Q: What surface does this minibinder cover? The target is a DUF1349 domain-containing protein from Planctomycetia.

Target sequence: MSKPQRGGEPLELVGGPLGDLAFQWAGDRYHHQWRFAEQRASVSLLSVESDSETLWPLSPPLQQIHRQSFGDGREVIFGVGMAGRGHWSATFTLVPELKCWIVELACRAAVEPQDLVSTYRLQGQWTAAEEGAFRCDRGPSPLCVEAIGPGSTAELQADLLTIRPQQTAATATTQWAFRLRA

Starting binder, 66 residues: MSKKVFVIFFETPEGIKTYLFIFYEDGSLAKPVAIESEEERKKYERIIKEAKEKGIEIEEFYIKLR

Predicted starting complex, target first:
């Protein structure tokens, strides 16, 4: 590139008992992380991002983000980005009345996507709870991450969590979603 | 100079909120813009119409807030 790329501003949403969500610019896109305060051990989810040459990245490539507060107490971070022939959007909604974050992803592409996924590296002791759901015990209430079905699936292999849409198609918007409940 | 435009529509209990994201060809980023007034909505509609006439990519996402 003959011109320097501009970085994005960092952004953090403090969720209290629901953890803090932070976005940091890393080259050509944001990575993001949830962190939960623990007295004895760290618990976190860190997005796993691909480089600019990856056509179907390991996480939606978020290149612009915006925070919006709503009158009912919900806080939303939403963003967009591009890779290869695809265009992605994401929302990260803090819903205090439901004691959760809801994450919704979408991709639109002119060709059949080879893979659409959100990938996180987990810290903490995470185990399977139900199909598509995983939990980490951290005191009186566990932290739980789960695909929002039936249109999404979640898998955990070692410390790597992946959430995927059930089906994909060319020229259509594909969506997948998960929630993080404290 | 080529542009890419993303439009996000949020369905909320209070109505639909619209946001415009613009990427510039030189790698710079525009701050996202919330469309909050009827005047801004008319300007946004003209921008979208002109972009389509020029063949600029426009991506629209519809999101229902839970």
């Amino acid at each position: 590139m003959s011109k320097p790329q501009r970085g994005g501003e960092p952004l953090e949403l403090v969720g209290g008992p629901l953890g803090d969500l932070a976005f940091q610019w890393a080259g050509d896109r944001y990575h993001h992380q949830w962190r939960f305060a623990e007295q004895r051990a760290s618990v976190s989810l860190l997005s796993v991002e691909s480089d600019s040459e990856t056509l179907w990245p390991l996480s939606p490539p978020l290149q612009q983000i915006h925070r919006q507060s709503f009158g009912d107490g919900r806080e939303v971070i939403f963003g967009v980005g591009m890779a290869g022939r695809g265009h992605w959007s994401a929302t990260f909604t803090l819903v205090p009345e439901l004691k959760c974050w809801i994450v919704e992803l979408a991709c639109r592409a002119a060709v059949e996507p080879q893979d659409l996924v959100s990938t996180y590296r987990l810290q903490g002791q995470w185990t399977a709870a139900e199909e598509g759901a995983f939990r980490c015990d951290r005191g009186p209430s566990p932290l739980c991450v789960e695909a929002i079905g039936p249109g999404s699936t979640a898998e955990l292999q070692a410390d790597l969590l992946t959430i995927r849409p059930q089906q994909t198609a060319a020229t259509a918007t594909t969506q997948w979603a998960f929630r993080l409940r404290a | 100079m080529s542009k890419k435009v993303f439009v996000i529509f949020f369905e909320t209990p209070e109505g639909i909120k619209t946001y415009l994201f613009i990427f510039y060809e030189d790698g710079s980023l525009a701050k996202p813009v919330a469309i909050e007034s009827e005047e801004e909505r008319k300007k946004y509609e003209r921008i979208i119409k002109e972009a389509k006439e020029k063949g600029i990519e426009i991506e629209e996402f519809y999101i229902k807030l839970r």

A: It covers a face of β-strands where hydrophobic target residues such as F78, V80 and M82 lie among polar ones, including Q64, H66, S89 and E104. Three binder strands and their loops rest against it. All structures and outcomes here are computed, not measured, so real binding may differ.

Q: What does F21→L + F23→V + A30→R in the binder do?

A: It is predicted to diminish binding. On strand 2, F21 and F23 cover target Q64 and V80, while loop residue A30 grazes Q64. The variant cannot be placed reliably, perhaps because smaller side chains leave that patch unfilled.

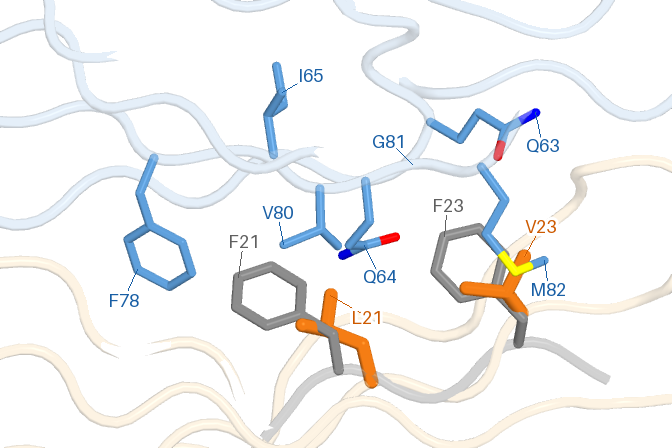
F21→L and F23→V near target Q64, V80 and M82, with old side chains gray, new ones orange and target residues blue. In every panel, a dashed line is a polar contact in that particular model; the text goes by what most predictions agree on, which may be fewer bonds.

Q: And Y62→L + I63→Y?

A: This is predicted to boost binding greatly. On strand 3, I63 touches only target T91, whereas tyrosine also reaches S89, A90 and E104 and hydrogen-bonds to S89. Position 62 skims target Q175 either way, so the new ring and hydroxyl probably explain the gain. This becomes the parent sequence, on which variants are built until one outranks it.

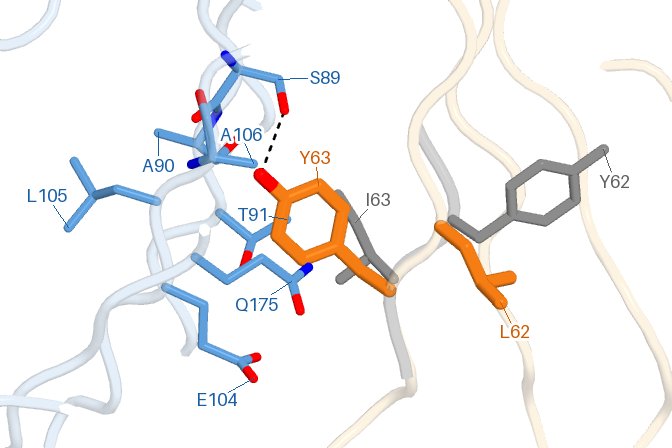
Y62→L and I63→Y near target S89, T91, E104 and Q175.

Q: What about I8→L + F61→L?

A: The pair is predicted to be very damaging. I8, on strand 1, sits against target F78 and V80, and F61, on strand 3, spreads over a patch including W88 and A106. No dependable pose emerges. Leucine may match neither isoleucine's branching nor the ring's breadth.

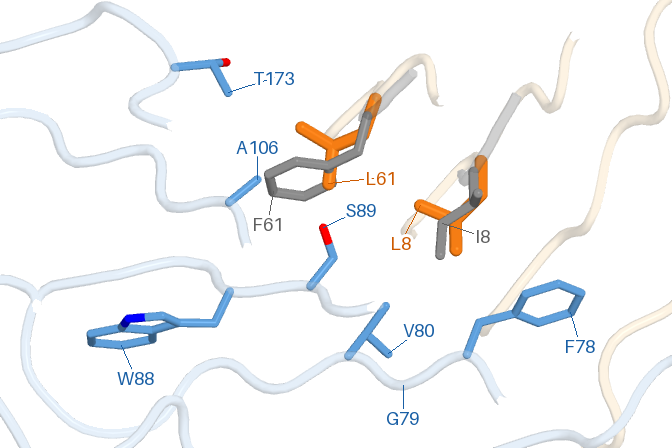
I8→L and F61→L near target F78, V80, W88 and A106.

Q: How does K43→Y + E59→I fare?

A: It is predicted to be advantageous, and both substitutions join the parent sequence. On strand 3, isoleucine stays against target H87 but gives up glutamate's hydrogen bond to it and salt bridge to R108. The backbone of binder E60 bonds to R108 instead, which may compensate. Helix position 43 makes no lasting contact with either side chain.

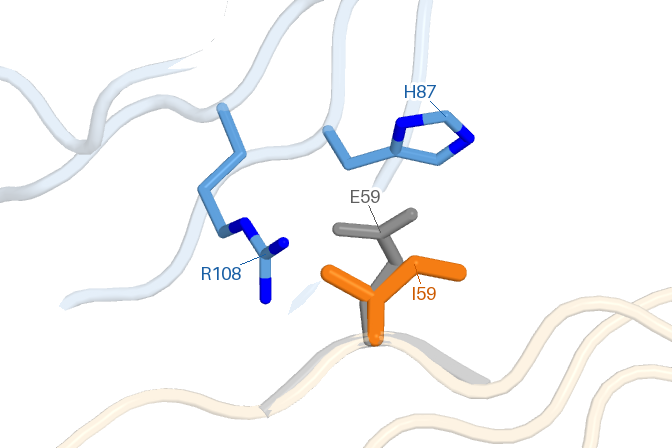
E59→I beside target H87 and R108.

Q: What follows from I8→N + G27→S + P32→Q?

A: Binding is predicted to diminish sharply. In the parent's loops, P32 rests on target H66 and G27 brushes Q5 and R6. The variant's placement is uncertain, though polar asparagine at position 8 plausibly suits target F78 and V80 poorly.

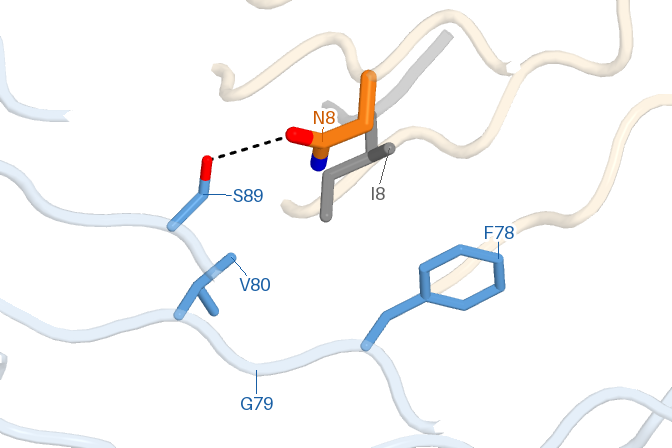
I8→N near target F78 and V80.

Q: And I8→M + I22→T?

A: That is predicted to be damaging. Methionine keeps isoleucine's contacts and adds target S89, while position 22 on strand 2 retains its backbone hydrogen bond to target Q64. The contacts do not explain the decline.

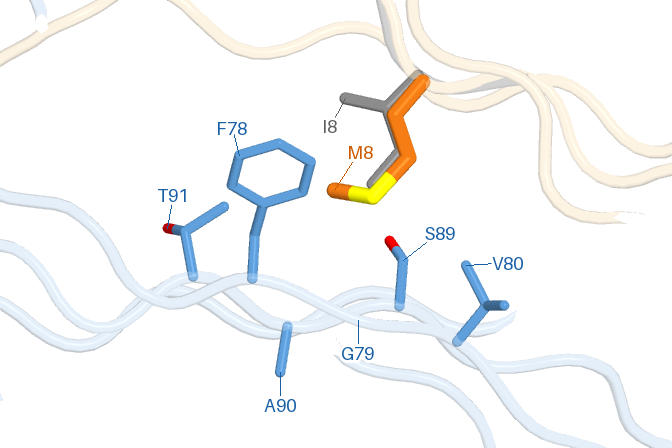
I8→M near target F78, V80 and S89.

Q: What of I8→H + P32→S?

A: It is predicted to diminish binding greatly. There is no trustworthy pose, but polar replacements may disrupt the packing of I8 on target F78 and V80, or of P32 on target H66.

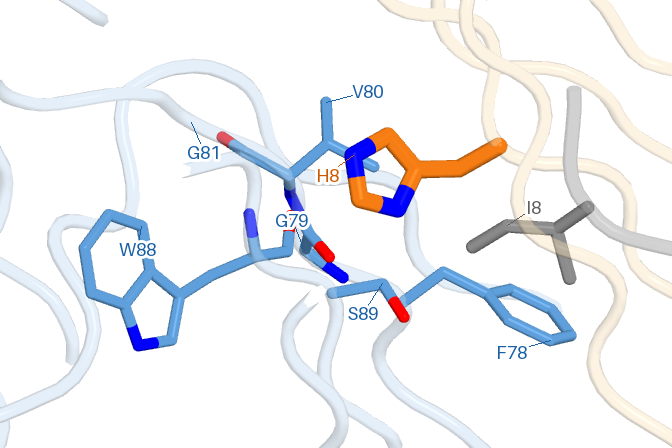
I8→H near target F78 and V80, with the variant superimposed on the parent's pose.

Q: How about I22→A + L29→F?

A: This variant is predicted to be damaging. Alanine preserves the backbone bond to target Q64, and loop position 29 trades target Q5 for R6, G7 and Q64. These contacts offer no clear cause.

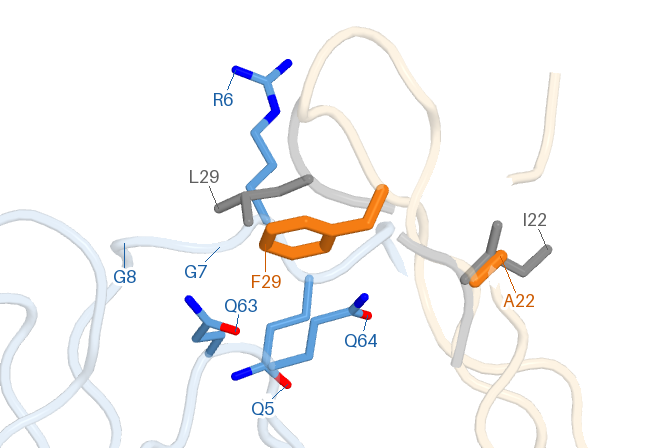
I22→A and L29→F near target Q5, R6, G7 and Q64.

Q: What happens with Y19→L + P32→N?

A: Binding is predicted to diminish steeply. Y19, on strand 2, lies across target H66, Q68 and F78. In the variant the binder shifts, leaving L19 just grazing target V80 and position 32 bonded to S89 instead of resting on H66. The original pair may help hold the binder in register.

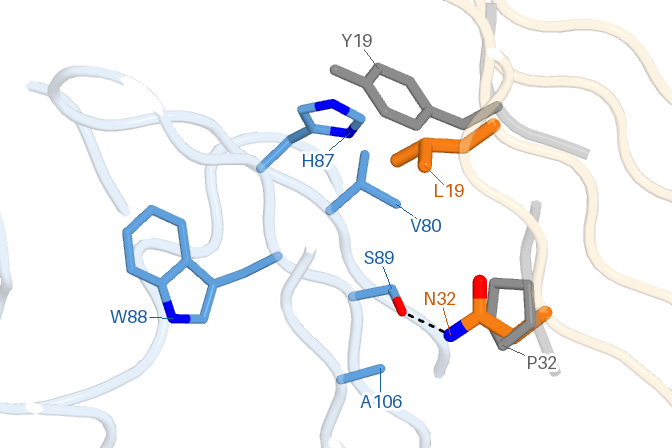
Y19→L and P32→N near target V80 and S89, with the parent superimposed on the variant's pose.

Q: And F6→H + R66→W?

A: Together they are predicted to diminish binding. On strand 1, histidine gains a hydrogen bond to target H87 but loses phenylalanine's contact with M82. At the binder's C-terminus, tryptophan replaces the salt bridge to target E104 with a hydrogen bond. The lost charge may matter, although neither substitution is isolated.

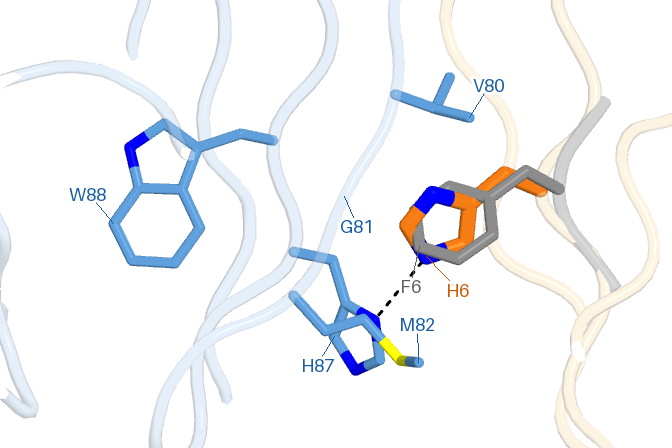
F6→H near target V80, M82 and H87.

Q: What does K4→G + F6→N do?

A: It is predicted to be tolerated, with little change, and the parent sequence stays. Both strand 1 positions largely let go of the target around M82 and H87, while binder E57 gains a hydrogen bond to H87. The original contacts therefore seem replaceable.

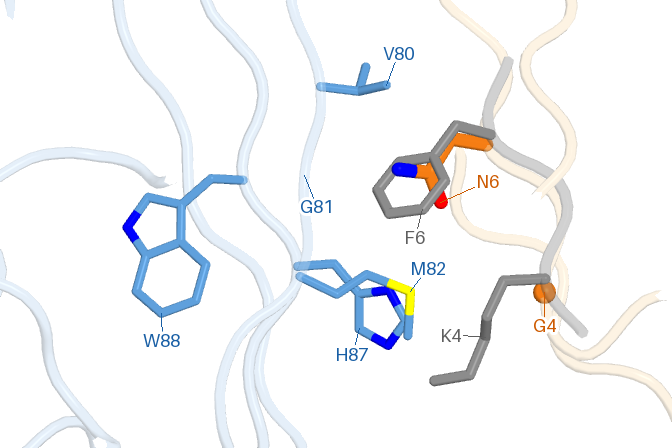
K4→G and F6→N near target V80, M82 and H87.

Q: What about Y19→V + Y63→E + L65→F?

A: These are predicted to be severely damaging. Valine loses target Q68, and loop position 65 exchanges target F70 for T93. E63 still bonds to target S89, but lacks most of tyrosine's packing and puts a negative charge near target E104, so repulsion probably contributes.

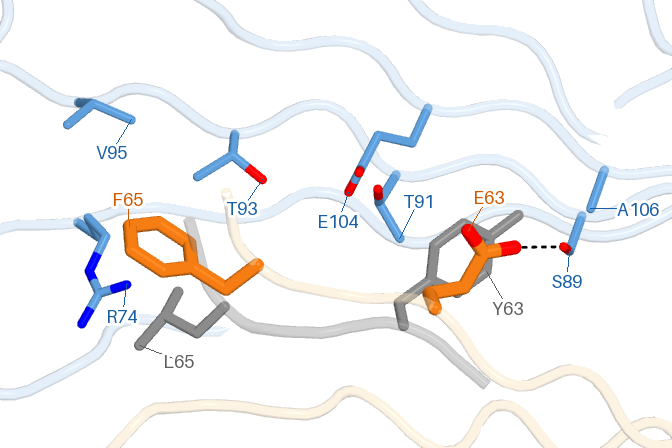
Y63→E and L65→F near target S89, T93 and E104.

Q: How does S2→I + L29→R + L62→Y compare?

A: It is predicted to boost binding and becomes the parent sequence. Where L29 simply leans on target Q5, R29 hydrogen-bonds to the backbones of Q5, R6, G7 and Q63 and lies against W25. Binder D26 also gains a salt bridge to target R6. Positions 2 and 62 hardly engage the target before or after, so arginine's reach and hydrogen-bond donors are the likeliest cause.

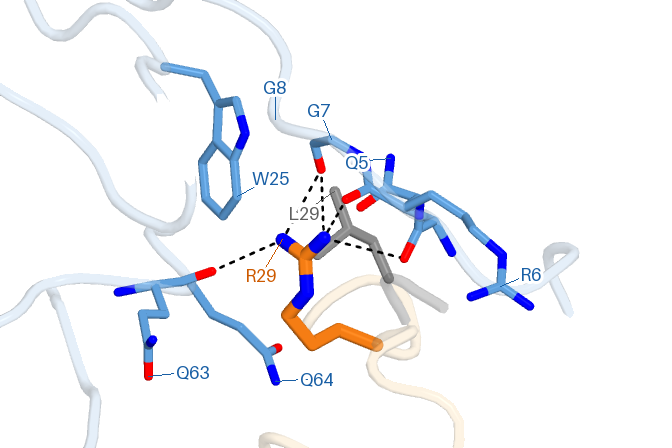
L29→R among target Q5, R6, G7, W25 and Q63.

Q: And S28→V + R66→Q?

A: The combination is predicted to be highly damaging. The binder sits differently, with loop position 28 moving from target R6 to F70, V76 and T91. Glutamine keeps none of arginine's contacts with target R74, I102 and E104, suggesting a lost anchor.

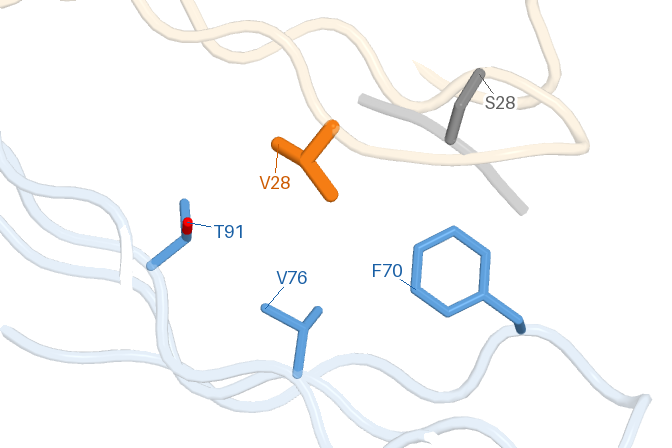
S28→V near target F70, V76 and T91, with the parent superimposed on the variant's pose.

Q: What comes of K31→L + Y43→D + R66→I?

A: They are predicted to diminish binding strongly. The pose shifts, and loop position 31 leaves target S2 for the patch around T91 and E104. Position 43 loses the contact it now has with target M1, and position 66 disengages. Removing the arginine may again contribute.

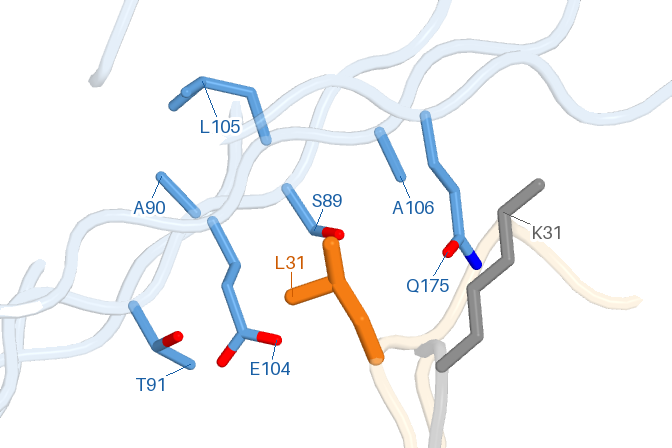
K31→L near target T91, E104 and A106, with the parent superimposed on the variant's pose.

Q: Which design ranks highest overall?

A: The one carrying S2→I + L29→R + K43→Y + E59→I + I63→Y, with position 62 back to tyrosine. Together these are predicted to boost binding greatly over the start, and the interface is modelled with confidence.

Final sequence: MIKKVFVIFFETPEGIKTYLFIFYEDGSRAKPVAIESEEERKYYERIIKEAKEKGIEIIEFYYKLR

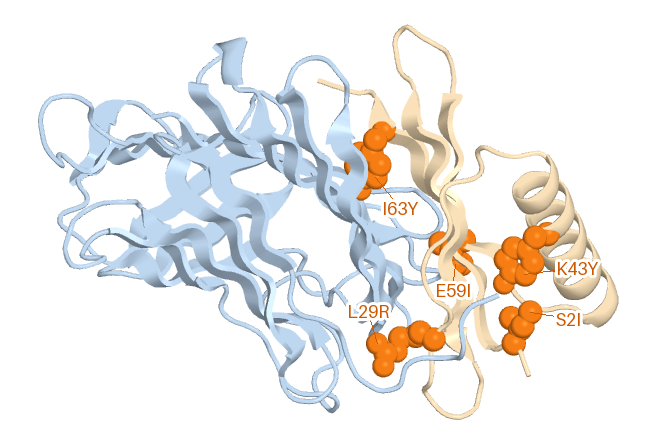
The whole final complex, with the target pale blue, the binder pale orange and side chains that differ from the start as orange spheres.

Q: What does this target want from a binder?

A: The predictions favor a hydrophobic center with well-placed polar groups around it. Binder I8, Y19, F21 and F23 cover the target around F78 and V80, P32 meets target H66, and aromatic F61 spans target W88 and A106. Tyrosine at 63 offers both packing and hydrogen bonds to target S89. Arginine at 29 engages the target's N-terminal backbone, and arginine at 66 pairs with target E104. Binder positions 4 and 6 appear more forgiving.

Because the substitutions come in groups, individual preferences are inferences. Still, the predictions argue against replacing I8 or P32, shrinking the aromatics at 19, 21, 23 and 61, removing the positive charge at 66, or placing an acidic side chain beside target E104.